Biochemist: How does a small helical binder hold a surface where arginines crowd around a few small side chains and some exposed backbone? Charges and polar groups that leave water need new partners. That is the problem at this site on the bacterial ferric uptake regulation protein.

The target sequence is: MNDSTIQNFKEILRKEGLRYTKQRQAVWDEIQNSQEHRDAEDIYMSIRNNGVNVSRATVYRTIDVLVKNRMVRKMDVGDGRNRYEPRLDDAHHDHMICIETGKIIEFYNEELEDLQEKIAEENGYMLVRHIHQLFVKPLKK

The starting minibinder, 83 residues long, is: SEEEKEELQKAYIKFDEELAILVGQYGLSYDLLREFEDMYEKLEESDLSFEEKMKQLKKDADYILKKLKEAIERKKKEEEANQ

Structure prediction before any mutation:
């Protein structure tokens, strides 16, 4: 975690009327350091297991602040439990969500990106943004 | 002292865990848990003694629990009216 990232997080908390605390920092750290797409309860348990005492209220509110300020992306996987990942770059990642296991697989396909833009243009619109989630199940082996 | 701050925090987290069970069980919003966190942070920064802080924390938890119970009863009435 570099100093400019920490200052940005502190400024966002201040803007949202929240004090900077090590507990809130631990939430941001946990999301940034994870390679997995976890729900809020998993994030909470991981922070506690790492020895930082934190309440669920702190975790959930901090996640909401991060999502509102575009530092974290919220993903709806269809089971009523949202998953969270950091927004670390401008690259878009489309997702496949396994309906049987909840596994999330990231993908990018330039032809799909071009097709979506073309469809919007053919209907008289400019594509501004998109969210592309495929709901899938395993092929039979 | 640092030990007293840690003990107060552990108590807050334990109350939060117990209250959060009700929130999840009845599908309530987290607004009351956010209010409880705000109350705890103000209490933790106050000039009260550790003993006074622990007593006030319990009072605050009981207040939030009362409000949660009222929210649960309102939700039950709404579900009965819709049946």

Structural biologist: The structures and binding effects are all model predictions, so experiments might show something different. In each round, one swap in the binder is compared with the running best, initially the starting design.

Biochemist: True or false: Q9T, in the binder's first helix, would cost it some binding.

Structural biologist: True, binding is predicted to weaken. Q9 only grazes the target's Q23 and N53, yet with threonine the binder has no reliable placement. Threonine is shorter and less comfortable in a helix, but such faint contacts don't explain the loss.

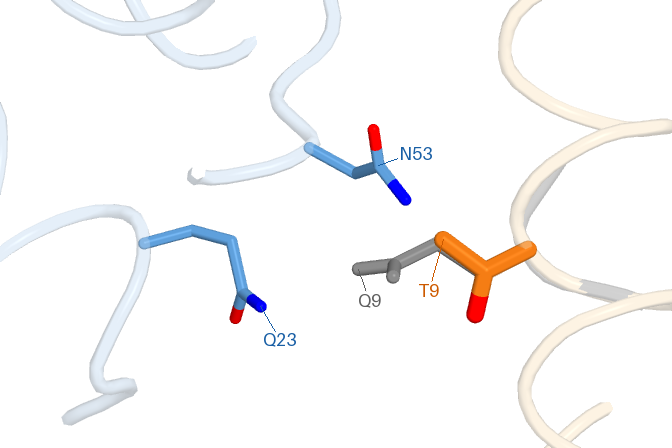
Q9T is overlaid on the earlier pose near target Q23 and N53, with the old side chain gray, the new one orange and target residues blue. Throughout, dashed lines are the polar contacts of just the one model drawn; the text follows the consensus of the predictions, so the two can differ.

Biochemist: Which direction does affinity move with E17V?

Structural biologist: Downward, in the prediction. On the first helix, E17 hydrogen-bonds to the target's Y44 and forms a salt bridge with its R48. A valine side chain can do neither, which may be why no convincing complex emerges.

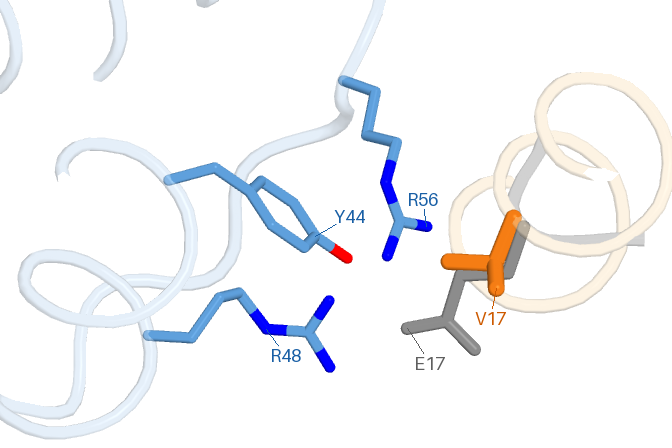
E17V is overlaid on the earlier pose beside target Y44, R48 and R56.

Biochemist: Does I13L make the association less stable?

Structural biologist: Yes, the modelled association is less stable. I13, also on the first helix, rests against the target loop of N53, V54 and S55. Leucine has the same volume but branches farther from the backbone, and the binder's position becomes uncertain. Hydrophobicity alone seems insufficient here.

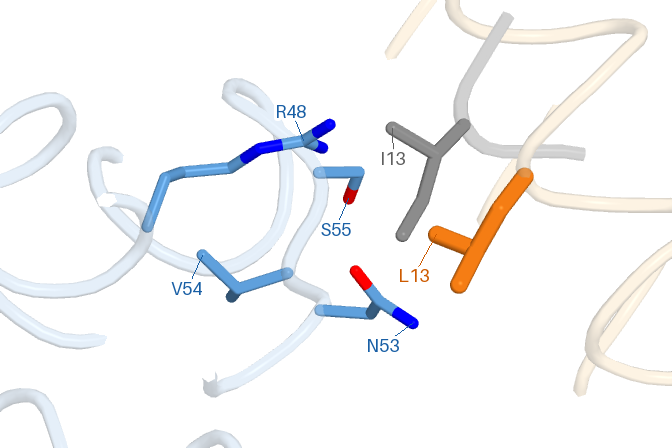
I13L is shown with target R48, N53, V54 and S55.

Biochemist: True or false: I13F would give up some binding.

Structural biologist: True, predicted binding falls. Isoleucine's fit against that loop gives way to no dependable arrangement. A large, rigid ring may need more room than the loop allows.

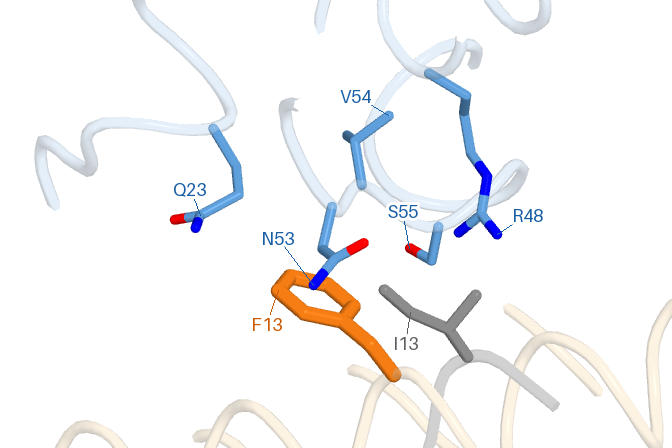
I13F is shown with target Q23, R48, N53, V54 and S55.

Biochemist: Which way does affinity go with Q9K?

Structural biologist: Computed affinity goes down. Glutamine lies lightly beside the target's Q23 and N53, whereas the lysine variant cannot be placed with confidence. Extra positive charge may be unwelcome on this basic surface, though that wouldn't account for threonine.

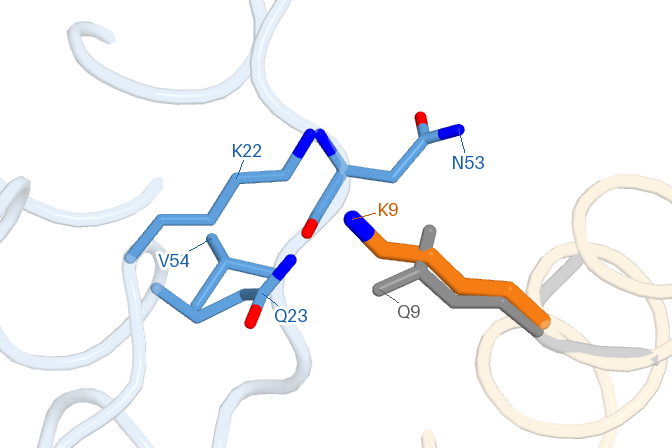
Q9K is overlaid on the earlier pose near target K22, Q23, N53 and V54.

Biochemist: Does E17I destabilize the complex?

Structural biologist: Yes, it is expected to be less stable, and its geometry is unresolved. Isoleucine is larger than valine but no better equipped to replace glutamate's bonds to target Y44 and R48. Both swaps suggest that this position needs polar chemistry.

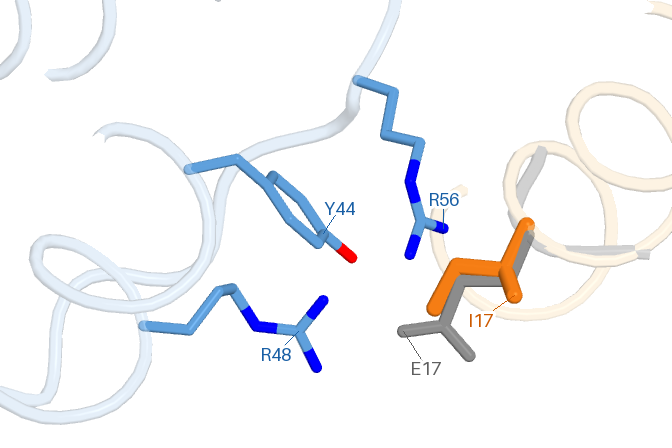
E17I is overlaid on the earlier pose beside target Y44, R48 and R56.

Biochemist: True or false: I13V would cost the binder some of its grip.

Structural biologist: False; predicted binding improves greatly, and V13 is carried into the running best. Valine touches the same target residues, N53, V54 and S55, while binder Q9 now meets target Q23 and hydrogen-bonds to the backbone of N53. Valine keeps isoleucine's branching with one carbon fewer, which plausibly lets the helix settle in a way that leucine and phenylalanine cannot.

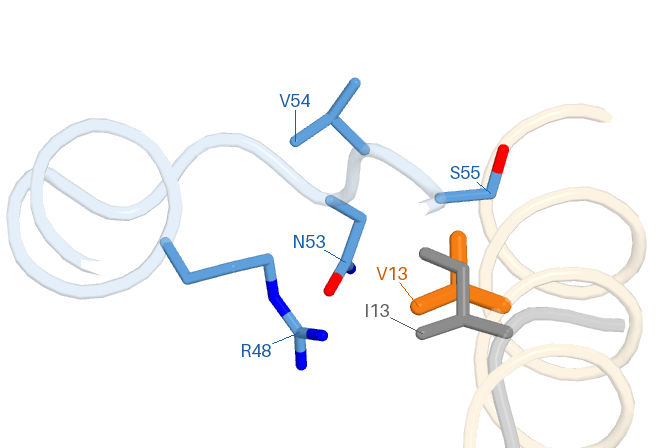
I13V is shown with target R48, N53, V54 and S55.

Biochemist: Where does D16L take the affinity?

Structural biologist: Far downward, by prediction. D16, on the first helix, lies against target S55 and hydrogen-bonds to the backbone of R56. Leucine's side chain cannot make that bond, and the binder docks differently, with L16 against target I97, G102 and I104. New hydrophobic contacts need not mean a better interface.

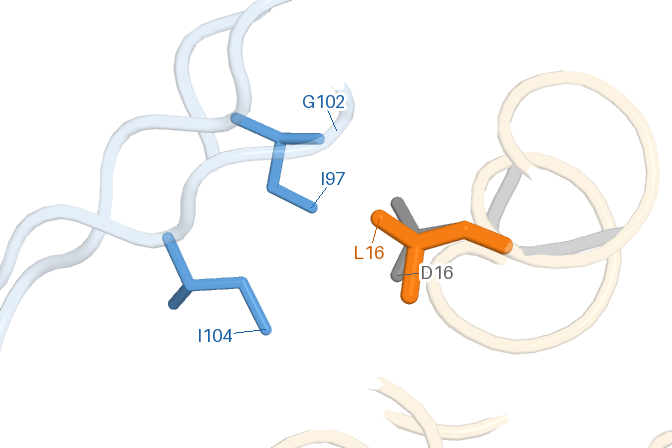
D16L is shown near target I97, G102 and I104, with the old binder overlaid on the new pose.

Biochemist: Does R34Y, in the second helix, make the association less stable?

Structural biologist: No, it is predicted to become more stable, and Y34 joins V13 in the running best. R34 holds its positive charge close to the target's R61. Tyrosine keeps the packing and backbone hydrogen bond with R61, adds contact with target A57 and Y60, and hydrogen-bonds to D64. Elsewhere, binder D16 gains a bond to the backbone of target A57, while Q9 loses touch with target Q23. Less repulsion and broader packing probably both help.

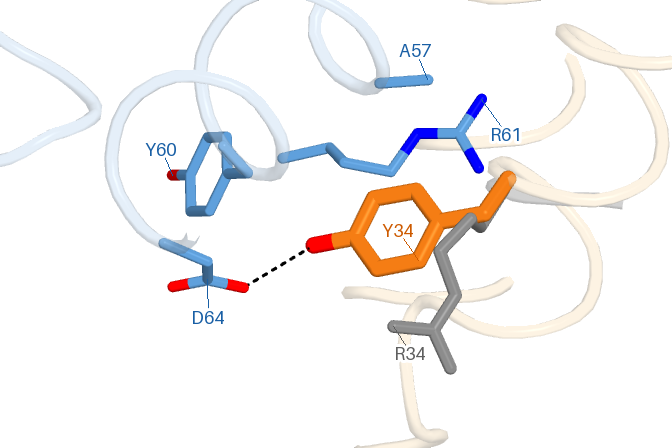
R34Y is shown with target A57, Y60, R61 and D64.

Biochemist: True or false: L33E would weaken binding.

Structural biologist: True, in the model. L33, on the second helix, merely brushes target A57, and glutamate only skims R56 and A57, forming no salt bridge. The contacts say little, although placing a charge without a partner could be costly.

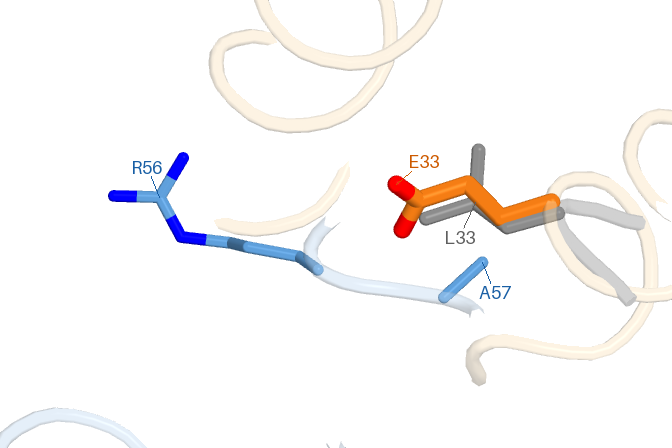
L33E is shown with target R56 and A57.

Biochemist: Which direction does affinity move with Q9Y?

Structural biologist: Nowhere much; predicted affinity stays put. Tyrosine keeps the hydrogen bond to the target's N53 backbone and leans against Q23 and N53. However, binder V13 loses its packing with target S55, as does binder E45 with target R19. The changes may cancel, and Q9 stays.

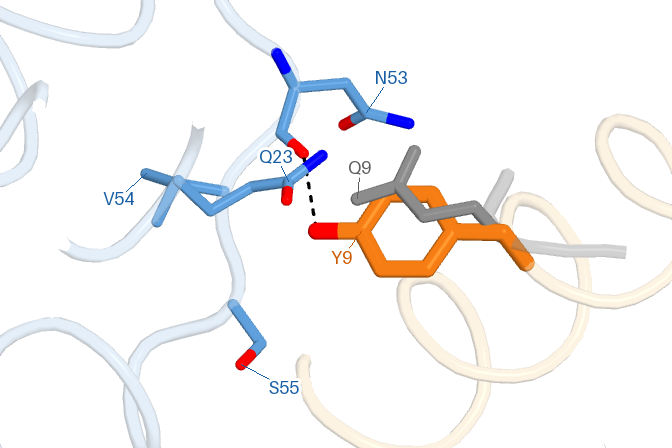
Q9Y is shown with target Q23, N53, V54 and S55.

Biochemist: Does K10Q loosen the association?

Structural biologist: No, computed stability is about the same. Either side chain at this first-helix position scarcely reaches target N53. Binder Q9 picks up some packing against N53 without evident benefit, so the running best keeps K10.

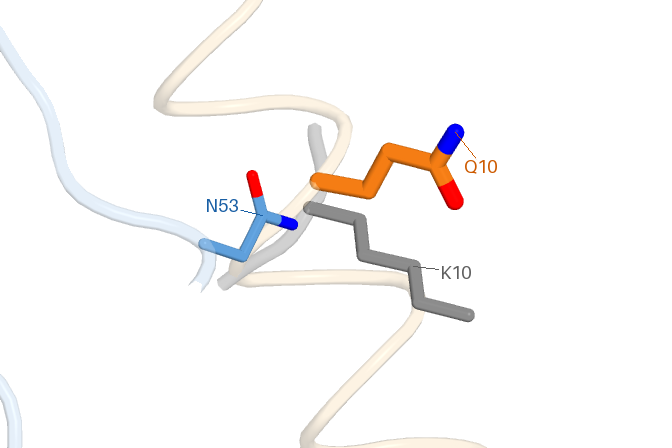
K10Q is shown with target N53.

Biochemist: True or false: D38W would sacrifice some binding.

Structural biologist: True, a loss is predicted. D38, on the second helix, forms a salt bridge with target R61. Tryptophan finds no lasting contact, and the neighbouring binder E37 also loses its bridge to R61. The two acids may hold that arginine in place together.

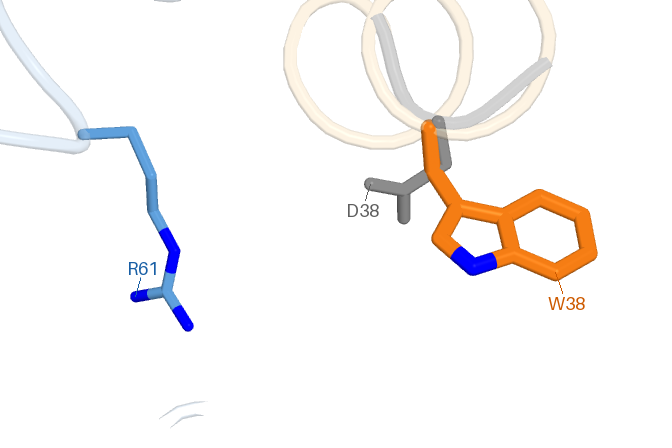
D38W is shown with target R61.

Biochemist: Which way does E37R shift affinity?

Structural biologist: Steeply downward, the model predicts. From the second helix, E37 bridges the target's R24 and R61, sits against A57 and T58, and hydrogen-bonds to T58. With arginine, no trustworthy binding arrangement appears, probably because a positive charge would face two others.

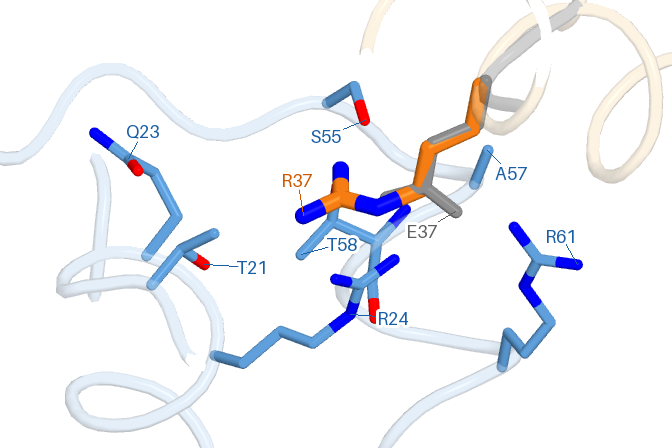
E37R is overlaid on the earlier pose among target residues including R24, A57, T58 and R61.

Biochemist: Is the complex less stable with E45S?

Structural biologist: No, its predicted stability hardly changes. E45, farther along the second helix, lies against target R19 and pairs with its charge, whereas serine is almost out of reach. That salt bridge seems dispensable, perhaps because water competes for it. With nothing gained, E45 stays.

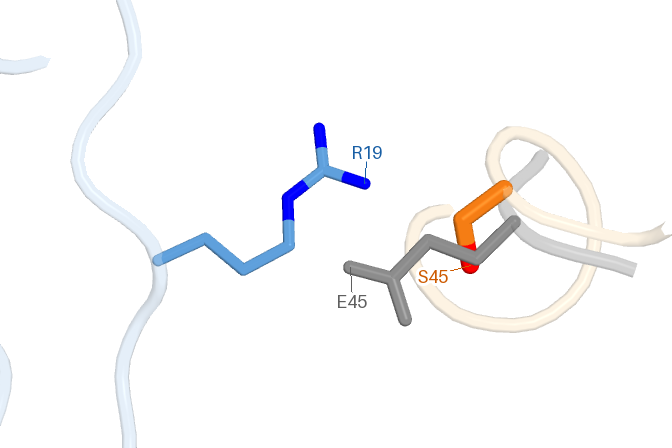
E45S is shown with target R19.

Biochemist: True or false: D16M would cost some binding.

Structural biologist: True, and the predicted loss is large. Methionine touches target S55 and A57 but gives up aspartate's hydrogen bonds to the R56 and A57 backbone. Binder Y12 loses its hold on target S55, and binder E17 switches from target R48 to R56. Neither that new pairing nor added contact between binder Y30 and target A57 appears to compensate.

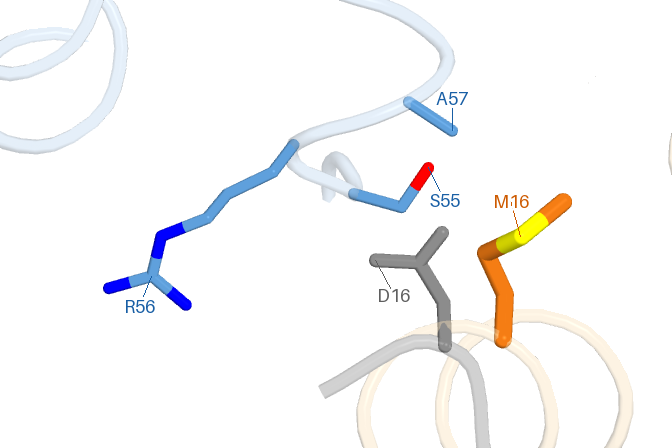
D16M is shown with target S55, R56 and A57.

Biochemist: In which direction does D16H move affinity?

Structural biologist: Downward, as modelled. Histidine contacts target S55, R56 and A57, keeping the backbone bond to A57 but not to R56. Binder E17 again trades target R48 for R56, and binder Y34 loses its bond to target D64. Retaining one backbone bond may be why histidine costs less than leucine or methionine.

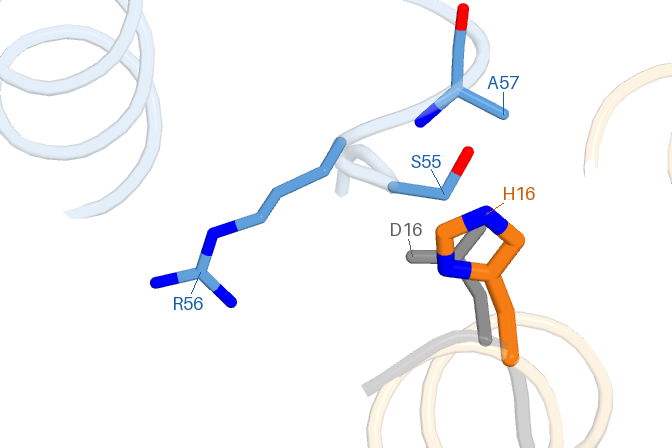
D16H is shown with target S55, R56 and A57.

Biochemist: Does E45Q make the association less stable?

Structural biologist: No, expected stability is about the same, and the running best is unchanged. Glutamine still lies against target R19 but forms no salt bridge. As with serine, the charge here seems to matter little.

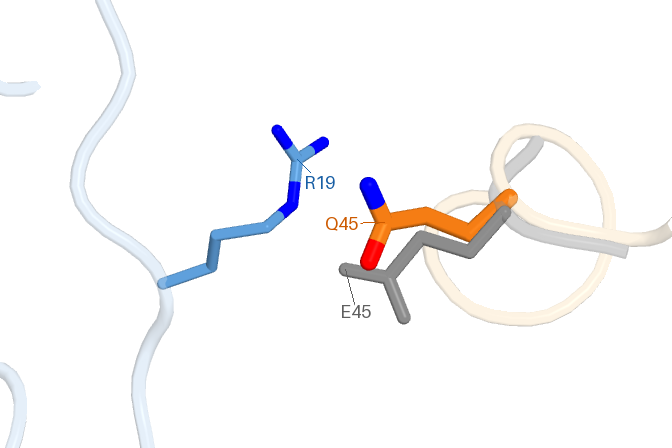
E45Q is shown with target R19.

Biochemist: Which design ranks best overall?

Structural biologist: The one carrying I13V and R34Y. It is predicted to bind far better than the starting design, with a confidently modelled interface.

Its sequence is: SEEEKEELQKAYVKFDEELAILVGQYGLSYDLLYEFEDMYEKLEESDLSFEEKMKQLKKDADYILKKLKEAIERKKKEEEANQ

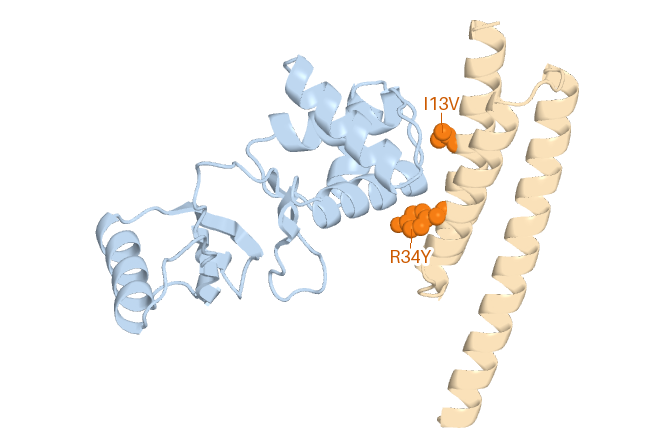
The whole final complex has the target in pale blue, the binder in pale orange, and the side chains changed by I13V and R34Y as orange spheres.

Biochemist: So what does this target want from a binder?

Structural biologist: On the binder's first helix, the predictions favor a close fit and well-placed polar groups. Position 13 does best with a small, branched valine against the target's N53 to S55 loop. Position 16 favors aspartate, bonding to the backbone of target R56 and A57, and position 17 favors glutamate, facing target R48.

On the second helix, they favor tyrosine at 34, spread across target A57, Y60 and R61, and acids at 37 and 38 to meet target R24 and R61. The binder's Y12 and Y30 contact target S55 and Y60, and its E41 and E44 pair with target R24 and R19, respectively, though no swap tests their importance. Binder positions 10 and 45 tolerate the neutral polar replacements tried, while 9 accepts glutamine or tyrosine but does worse with threonine or lysine.

The predictions argue against anything bulkier than valine at 13, hydrophobic replacements for the acids at 16, 17 and 38, histidine at 16, glutamate at 33, and positive charge at 34 or 37, where it would face the target's arginines.